# Mutations in an antibody Fv directed at Campylobacter flavodoxin

The target was flavodoxin from Campylobacter, one of a family of small electron-transfer proteins that carry a flavin cofactor. The site poses a mixed chemical problem. Helices and loops present aliphatic side chains and a proline, which favor contact away from water, but an arginine and a lysine lie among them and acidic residues sit toward one side. Several positions are glycine, alanine or serine, which offer little side chain to grip. A binder must therefore cover greasy surface without leaving charge unpaired.

Both the structures and the changes in binding reported here were computed with a prediction model; nothing was measured at the bench.

Target sequence: MSKIGVIYGSNGGDTKEVAEYIASKFDSEVIDVKDLSVDFFDKFDKFIFAASTHGHGELQKDFKAKLNVVAEASFINKTVALVGVGGQVKHPSTFIDGLVEFLPLIRGAKLVGASDVDGYKFTHSLALINGKFVGAAIDFKNDPEWKTRADKWVASVKGEF

Starting binder, an antibody Fv with a heavy chain (HC) and a light chain (LC): VH: QVQLVQSGAEVKKPGASVKVSCKASGYTSLLYWIHWVRQAPGQGLEWMGETFMLIDFITYNEKFKGKATMTRDTSTSTAYMELSSLRSEDTAVYYCTIEDGGSPRLEYWGQGTLVTVSS VL: DIVMTQTPLSLSVTPGQPASISCRSSQSLLKGKGNYVLEWYLQKPGQSPKLLIYKVSNRASGVPDRFSGSGSGTGFTLKISRVEAEDVGVYYCFQSLQYPFTFGGGTKLEIK

The two are predicted to dock like this:
């Protein structure tokens, strides 16, 4: 498996911790999205984007500020997986909605890592499409077994990379 | 099977507006783009803009900003393009065409909608 | 804006003979490593445009193998090895590298 670029956007560090845990399961390079430049996308053919959702279903602010950099990259012949970090209790109607903001910007990519709801309880998510999340869905604060959930996702997504 | 069905031909007077619809069928998700392309009589093809169907994400050709407004109805898988303050030079066939998010190419085209602007 | 220039503006071909259509872009159409975002469309008389070729050389589904595309950088070619009556229409190249996306001016193919 070729090396994976992992990009995270984190306010309070929860998403950073999730991203670093997931990244440790791969041969990977991890960056804070604050440090993202278009050159990073030329280094890899496989990527994980990890971001939290805030406010009224909005993508994490540092990632949002860098969406123009994502838009300038080419994802043709590249593979992208998404990791959403959110609170199913605090934000049940917008759970991990922020992930959908990536979808128009990674055109041409092979999108991998769709996942089942698998016991999570929320009322609505834009990231739930045809019965599956478009990526990993992790509730860091309310799911004490989030590492087990992440491990299951990693095992599944490795076959898709 | 993917199909795009557009609304019928329109005849309008200068200064009026028209709203062209483009209904997509055959997709199971909203992970695709609808593009709008115009063709004036006897002329070539001109790209007007695109809208992503899942979320409100739209890019206009700068030439048509203020003339065209692109919207969508996700519940019916329908894209719309409204042309305002119509002038005779807006007479054209307007096509919609679809791009799959994972396969960037304009593979399926609507039948076209003729908009005629005459006094 | 990326200007797409097609030559010739029209051509008249005896059935069974080859045809070649050129498209030049005002700047390279390379996106990432080795990917050129260049497509060819055919608009038959009275019809909507139809995709022939994408990514320079990939034939769309249902397109006969007498159609082939080639090129790199700023220069691209569509070839028809043996023109048939059904190939009549206007051929357009198209770039989707940079907004606004642009078509070439078109090349009209007619049968002699």
């Amino acid at each position: 498996m070729s090396k994976i670029g992992v990009i995270y956007g984190s306010n309070g560090g929860d998403t950073k911790e999730v991203a670093e845990y997931i990244a440790s399961k791969f041969d990977s390079e991890v960056i804070d999205v604050k440090d993202l430049s278009v050159d990073f996308f030329d280094k890899f053919d496989k990527f994980i984007f990890a971001a939290s959702t805030h406010g009224h279903g909005e993508l994490q602010k540092d990632f949002k500020a860098k969406l123009n950099v994502v838009a300038e990259a080419s994802f043709i012949n590249k593979t992208v997986a998404l990791v959403g970090v959110g609170g199913q209790v605090k934000h049940p109607s917008t759970f991990i909605d922020g992930l959908v903001e990536f979808l128009p910007l990674i055109r041409g990519a092979k999108l991998v890592g769709a996942s089942d709801v698998d016991g999570y309880k929320f009322t609505h998510s834009l990231a739930l499409i045809n019965g599956k999340f478009v990526g990993a869905a992790i509730d860091f604060k309310n799911d004490p077994e989030w590492k087990t959930r992440a491990d299951k996702w990693v095992a599944s997504v490795k076959g898709e990379f | 099977q993917v199909q795009l069905v557009q609304s019928g031909a329109e005849v309008k007077k200068p200064g009026a507006s028209v709203k062209v619809s483009c209904k997509a069928s055959g997709y199971t998700s909203l992970l695709y783009w609808i593009h709008w392309v115009r063709q004036a009589p006897g002329q070539g093809l001109e790209w007007m803009g695109e809208t992503f169907m899942l979320i409100d994400f739209i890019t206009y050709n700068e030439k048509f900003k203020g003339k065209a407004t692109m919207t969508r109805d996700t519940s019916t898988s329908t894209a719309y393009m409204e042309l305002s303050s119509l002038r005779s030079e807006d007479t054209a066939v307007y096509y919609c065409t679809i791009e799959d998010g994972g396969s960037p190419r304009l593979e399926y085209w609507g039948q076209g909608t003729l908009v005629t602007v005459s006094s | 804006d990326i200007v797409m220039t097609q030559t010739p503006l029209s051509l008249s071909v005896t059935p069974g003979q080859p045809a070649s259509i050129s498209c030049r872009s005002s700047q390279s159409l390379l996106k990432g490593k080795g990917n050129y975002v260049l497509e060819w469309y055919l608009q038959k008389p009275g019809q909507s445009p139809k995709l022939l070729i994408y990514k320079v050389s990939n034939r769309a589904s249902g397109v006969p193998d007498r159609f082939s595309g080639s090129g790199s950088g700023t220069g691209f070619t569509l070839k028809i090895s043996r023109v048939e009556a059904e190939d009549v229409g206007v051929y357009y190249c198209f770039q989707s590298l940079q907004y606004p996306f642009t078509f070439g001016g078109g090349t009209k193919l007619e049968i002699k």

Residues are numbered sequentially along each chain. In the starting model, HC E50 and E99 formed salt bridges with target R107, and HC W33 lay against target P104 and R107. In CDR-H2, HC F52, L54, I55 and F57 covered target V100, L103, P104, L105 and I129. LC K31 and N35 reached target S74, I76 and N77. Each step below was compared with the baseline, the best design up to that point.

Step 1. Modeling suggested that, upon G102Y in CDR-H3 of the HC, the binder lost much of its affinity for the target. G102 had only grazed target G108 and A109, and Y102 touched A109 and L111 just as lightly. The pose shifted: HC L31 gained target L103, but the backbone hydrogen bond from HC T28 to target N130 was lost, as were HC F57's contact with L105 and HC P104's with G108. A large ring in place of glycine probably fitted poorly. The baseline was unchanged.

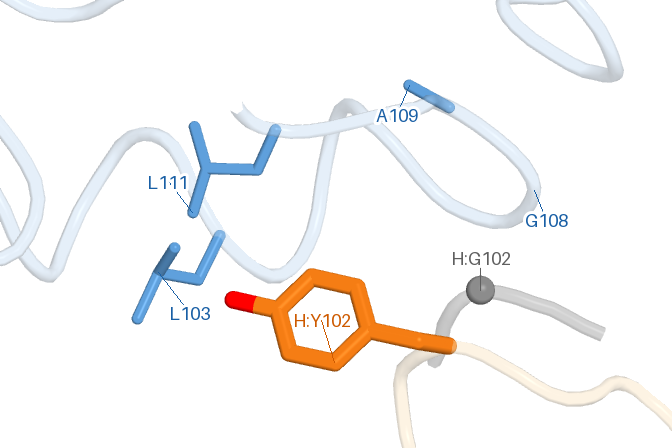
HC G102Y with target residues L103, G108, A109 and L111; the old side chain is gray, the new one orange and the target blue. Here and below, any dashes link polar atoms that lie close in one sampled model; the description keeps to bonds found in a majority of the models.

Step 2. On our reading of the models, W33Y in CDR-H1 together with G102F in CDR-H3, both in the HC, was a large loss for binding. W33 had contacted target P104 and R107, whereas Y33 kept only R107. F102 gained target A109 and K110, but HC F52 and I55 lost P104 and HC F57 lost L105. The new ring contact evidently did not compensate, though the two mutations cannot be separated. The baseline stayed in place.

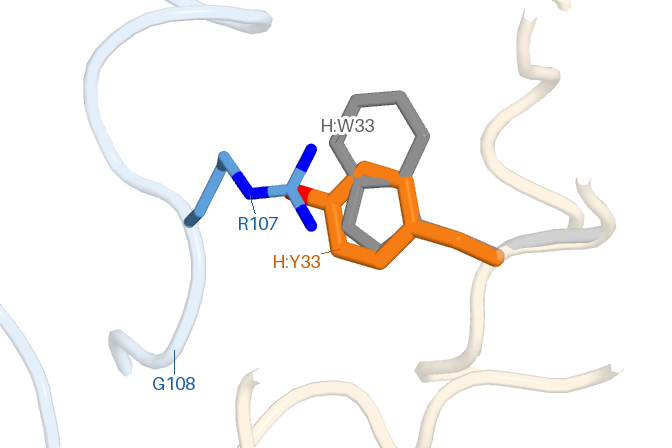
HC W33Y with target residues R107 and G108, the old binder laid onto the new pose.

Step 3. Here F57L, in CDR-H2 of the HC, lowered predicted binding. F57 had covered target P104 and L105; L57 held P104 alone, and neighboring HC I55 also lost its contact with P104. Leucine is greasy too, so the loss probably reflects the smaller, non-aromatic surface. F57 was retained.

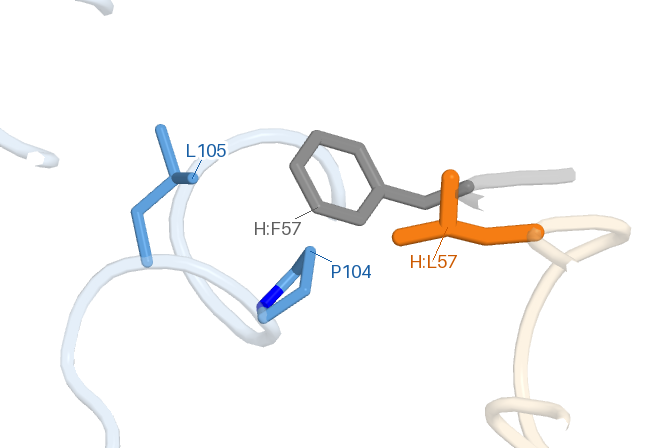
HC F57L with target residues P104 and L105.

Step 4. W33F, in CDR-H1 of the HC, rendered the binder more potent at binding the target, by prediction. F33 contacted the same two target residues as W33, P104 and R107. The contacts therefore do not explain the gain; they show only that the smaller aromatic ring was sufficient to keep them. W33F was carried into the baseline.

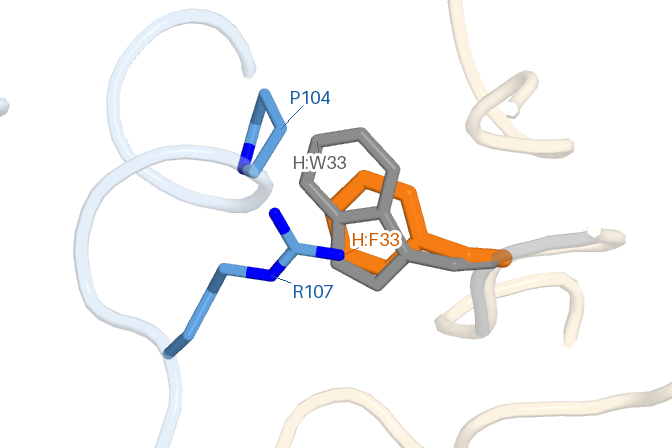
HC W33F with target residues P104 and R107.

Step 5. When S29G and L31F in CDR-H1 and F52Y in CDR-H2 were applied together in the HC, contact with the target was expected to weaken severely. Y52 gained a side-chain hydrogen bond to the backbone of target V100 and kept P104, but lost L103. F31 exchanged target I129 for L103, while HC L30 took up I129. G29 retained only a faint contact with N130. These exchanges look nearly balanced and do not account for so large a drop. None of the three was kept.

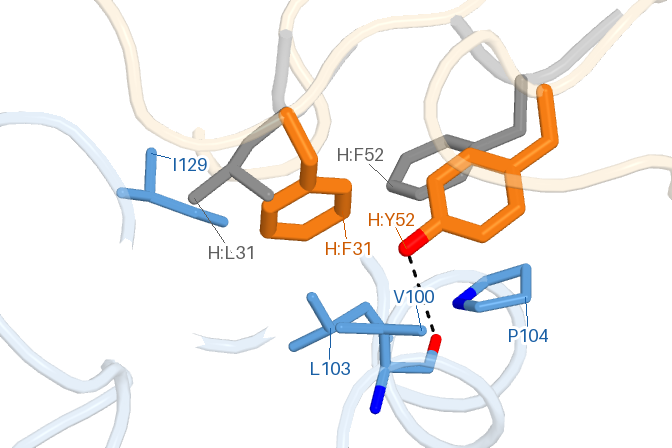
HC F52Y and L31F with target residues V100, L103, P104 and I129.

Step 6. Modeling suggested that, upon F57T in CDR-H2 of the HC and G32S in CDR-L1 of the LC, the binder lost affinity for the target by a wide margin. T57 still met target P104 but no longer L105. S32 lightly touched target S74 and I76, and LC N35 lost its packing against I76. Threonine offers less greasy surface than phenylalanine, a likely part of the cost, but the pair leaves the shares unresolved. The baseline did not change.

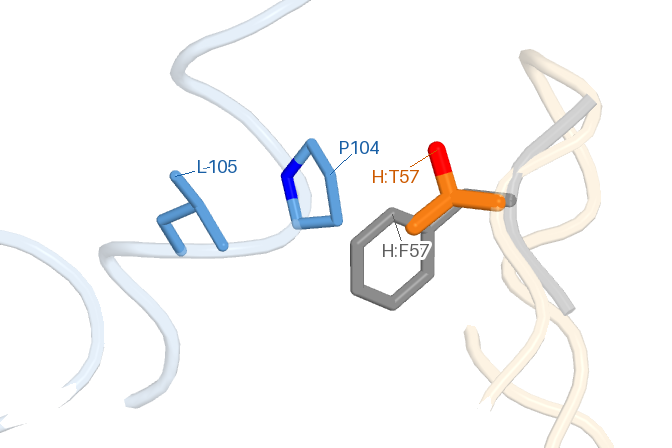
HC F57T with target residues P104 and L105.

Step 7. F52E and L54F in CDR-H2 of the HC, with N35R in CDR-L1 of the LC, amounted to a large predicted loss for binding. E52 had no lasting contact where F52 had covered target L103 and P104. F54 exchanged V100 for N130 while keeping I129, and R35 gave up the hydrogen bond to N77 and most of the contact with I76. The pose also shifted, costing HC T28 its backbone hydrogen bond to N130. A charged glutamate probably suits greasy L103 and P104 badly, although three mutations share the result. All were dropped.

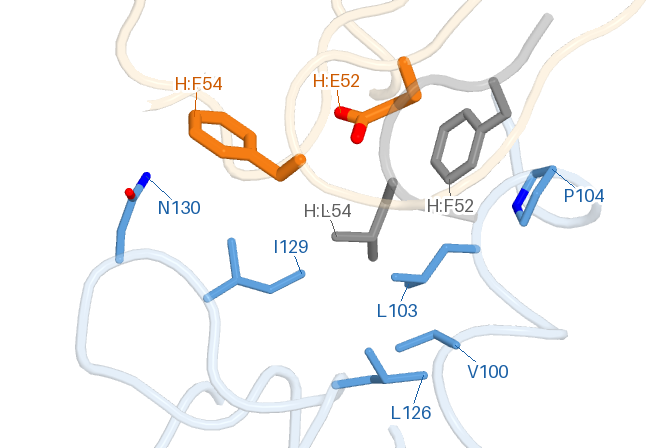
HC L54F and F52E with target residues V100, L103, P104, L126, I129 and N130.

Step 8. Here F57T, made alone in CDR-H2 of the HC, lowered predicted binding. T57 barely reached target P104 and lost L105. The threonine was thus unfavorable in the models without any LC change, plausibly because it is small and partly polar. The drop was milder than that of the pair in step 6. F57 remained in the baseline.

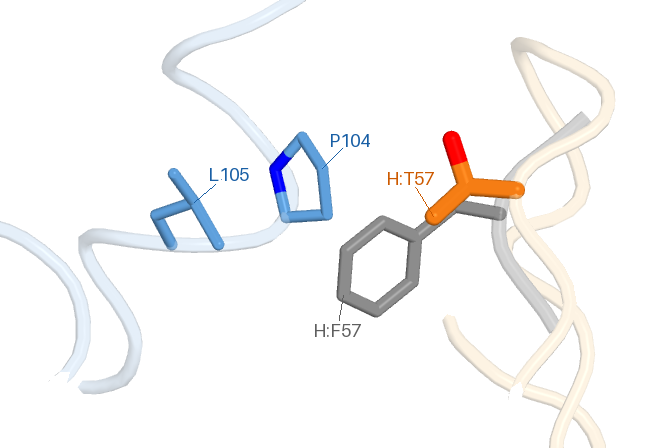
HC F57T with target residues P104 and L105.

Step 9. S29F in CDR-H1 and I55R in CDR-H2 of the HC, combined with G32D in CDR-L1 of the LC, rendered the binder far less potent at binding the target, by prediction. R55 formed a salt bridge with target E101 and side-chain hydrogen bonds to the backbone of G57 and D97, but lost P104. F29 gained I129, and D32 hydrogen-bonded to S74. Meanwhile the backbone hydrogen bonds from HC T28 to N130 and between HC G101 and G108 disappeared. The new polar contacts apparently did not repay those losses. The baseline stood.

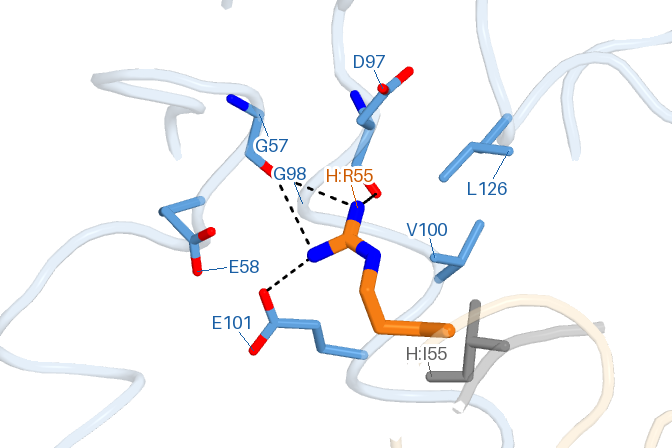
HC I55R with target residues G57, E58, D97, G98, V100, E101 and L126.

Step 10. When L54A in CDR-H2 and G101S and G102E in CDR-H3 were applied together in the HC, contact with the target was expected to strengthen. A54 gave up target V100 and kept only a light touch on I129, which HC L30 now also covered. S101 preserved the backbone-to-backbone hydrogen bond with G108. E102 settled against target K110, where opposite charges may have helped. The gain belongs to the set, and all three mutations entered the baseline.

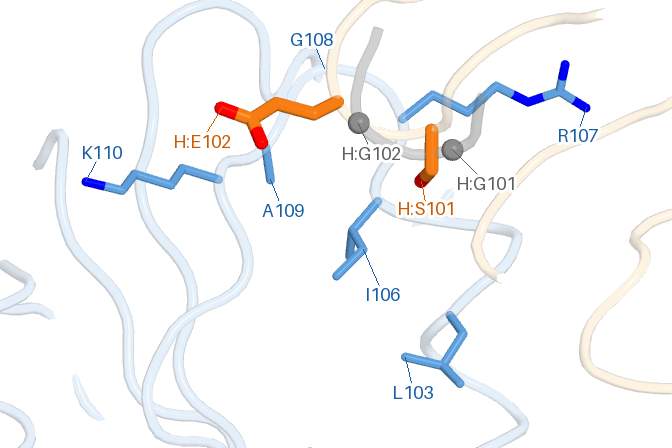
HC G101S and G102E with target residues L103, I106, R107, G108, A109 and K110.

Step 11. Modeling suggested that, upon F101Y in CDR-L3 of the LC, the binder retained its affinity for the target. F101 had made only faint contact with target R107, and so did Y101. The added hydroxyl found no new partner, consistent with the flat result. The mutation was not carried forward.

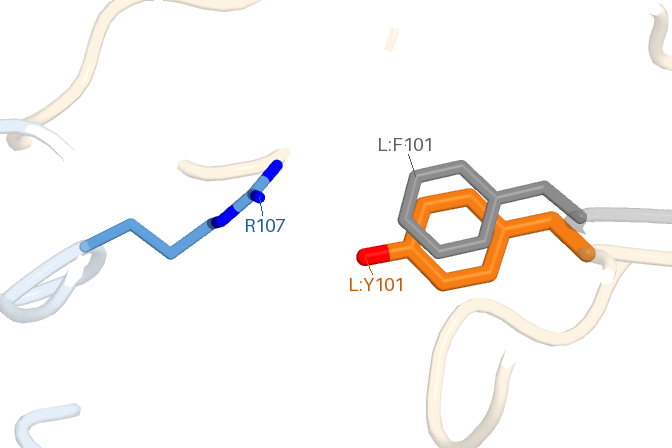
LC F101Y with target residue R107.

Step 12. F33Y in CDR-H1 of the HC, paired with G32L in CDR-L1 of the LC, was judged a large loss for binding in the models. Y33 kept both target P104 and R107. L32 left its light contacts with D42 and S74 for an equally light one with K78, and LC Y99 lost its hydrogen bond to R107. That lost bond may have contributed, but the two mutations cannot be told apart. F33 and G32 stayed.

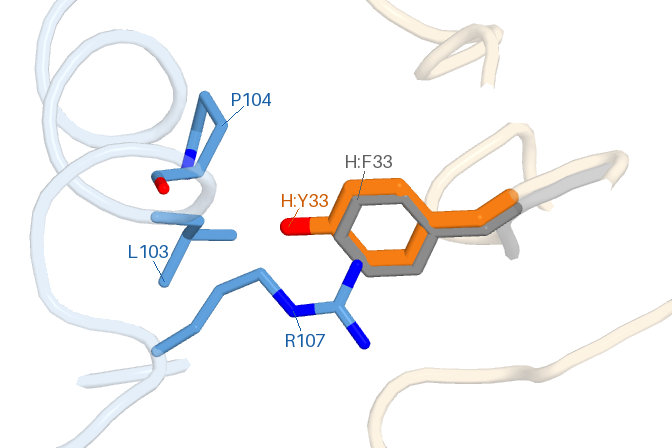
HC F33Y with target residues L103, P104 and R107, the old binder laid onto the new pose.

Step 13. Here S101Y in CDR-H3 of the HC, together with K55R in CDR-L2 of the LC, raised predicted binding. Y101 kept the backbone pairing with target G108, added a side-chain hydrogen bond to the backbone of L103, and covered L103, I106, R107 and L111. R55 contacted I76 just as K55 had. HC F57 lost L105 and HC T28 its bond to N130. Tyrosine's broad, partly polar ring plausibly accounts for much of the gain, though K55R was not tested alone. Both mutations were carried forward.

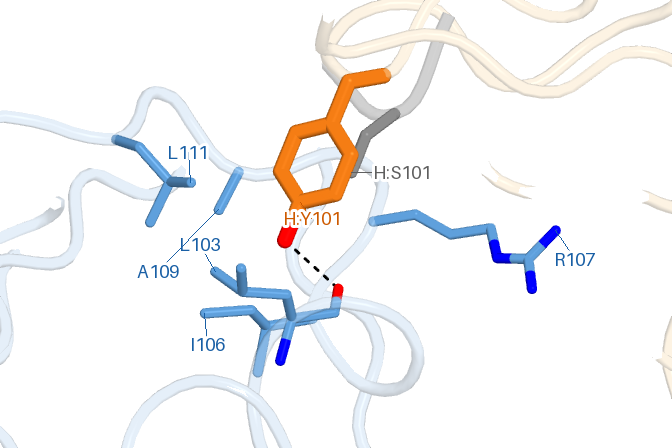
HC S101Y with target residues L103, I106, R107, A109 and L111.

Step 14. T28I in CDR-H1 and F52W in CDR-H2, both in the HC, rendered the binder less potent at binding the target, by prediction. I28 lost even the light contact T28 had with target N130. W52 held L103 and added P104, while HC I55 moved from P104 to I129. LC K31 gained a side-chain hydrogen bond to the backbone of A73. Contacts grew overall, so they do not explain the decline. The baseline was kept.

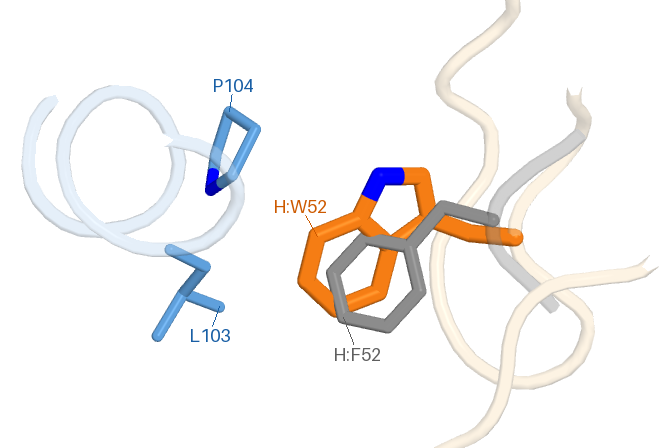
HC F52W with target residues L103 and P104.

Step 15. When K31V was applied in CDR-L1 of the LC, contact with the target was expected to weaken. K31 had covered target A73 and S74; V31 kept S74 only. Valine is shorter and uncharged, and its reduced reach is a likely reason. K31 was retained.

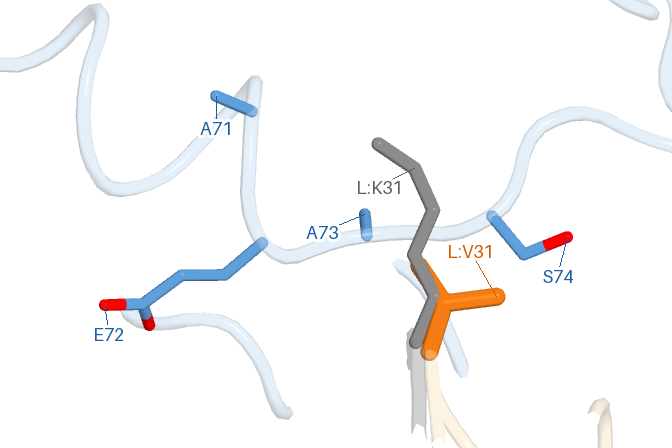
LC K31V with target residues A71, E72, A73 and S74.

Step 16. Modeling suggested that, upon Y101K in CDR-H3 of the HC with G32S and L38F in CDR-L1 of the LC, the binder lost affinity for the target. K101 kept target L103 and the backbone pairing with G108, and its side chain hydrogen-bonded to the backbone of A109, but contact with I106, R107 and L111 was gone. S32 lost the backbone pairing with E72; position 38 had no lasting contact before or after. Lysine's positive charge beside R107 was probably unhelpful, though the cost is shared. The baseline was unchanged.

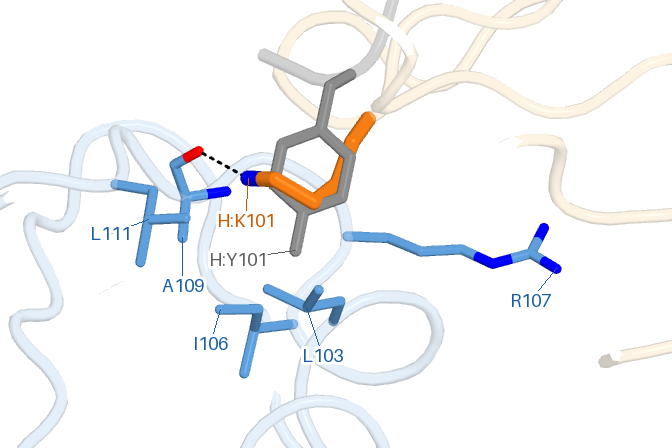
HC Y101K with target residues L103, I106, R107, A109 and L111.

Step 17. I55G, in CDR-H2 of the HC, was on our reading a predicted loss for binding. I55 had covered target V100 and P104, whereas G55 only brushed V100. HC F57 picked up V100 and E101, which evidently did not make up the difference. Losing the greasy side chain is the simplest explanation. I55 stayed.

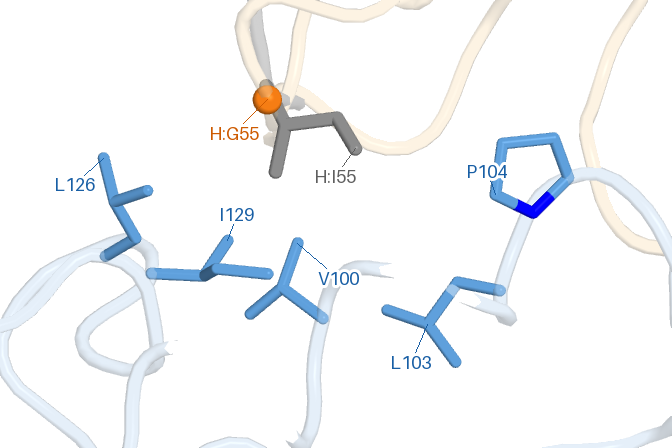
HC I55G with target residues V100, L103, P104, L126 and I129.

The best design was therefore the baseline set at step 13, carrying W33F, L54A, G101Y and G102E in the HC and K55R in the LC. It was predicted to bind far better than the starting design.

Final binder: VH: QVQLVQSGAEVKKPGASVKVSCKASGYTSLLYFIHWVRQAPGQGLEWMGETFMAIDFITYNEKFKGKATMTRDTSTSTAYMELSSLRSEDTAVYYCTIEDYESPRLEYWGQGTLVTVSS VL: DIVMTQTPLSLSVTPGQPASISCRSSQSLLKGKGNYVLEWYLQKPGQSPKLLIYRVSNRASGVPDRFSGSGSGTGFTLKISRVEAEDVGVYYCFQSLQYPFTFGGGTKLEIK

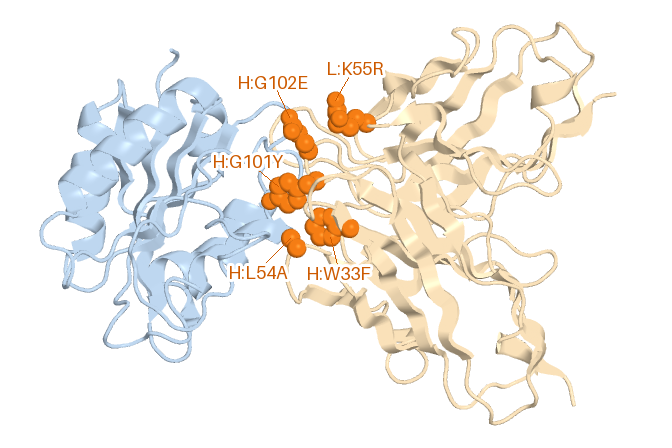
The whole final complex, with the target pale blue, the binder pale orange and side chains that differ from the start as orange spheres.

The predictions favor a binder that surrounds target R107 with acidic and aromatic groups. HC E50 and E99 held salt bridges with it, although neither was varied. At HC 33, phenylalanine was preferred to tryptophan; tyrosine appeared only in losing pairs, so the case against it is suggestive. At HC 101, tyrosine looks best suited, spanning L103, I106, R107 and L111, while lysine fared worse in company with other changes.

CDR-H2 is favored as a greasy surface over V100, L103 and P104. Isoleucine at HC 55 outperformed glycine, and arginine there lost as part of a set. Phenylalanine at HC 57 outperformed leucine and threonine, yet its contact with L105 seems dispensable, since it vanished in a winning step. Phenylalanine at HC 52 survived tyrosine, glutamate and tryptophan, each tested only alongside other mutations. HC 54 tolerated alanine within a winning set.

At HC 102, large aromatic rings are best avoided: tyrosine failed alone and phenylalanine in a pair, whereas glutamate, near K110, was part of a gain. On the LC, lysine at 31 is favored over valine for covering A73 and S74. Glycine at LC 32 remains the cautious choice, because serine, aspartate and leucine all lost there, though never alone. The broader lesson is that new contacts did not guarantee better predicted binding; they had to arrive without disturbing those already in place.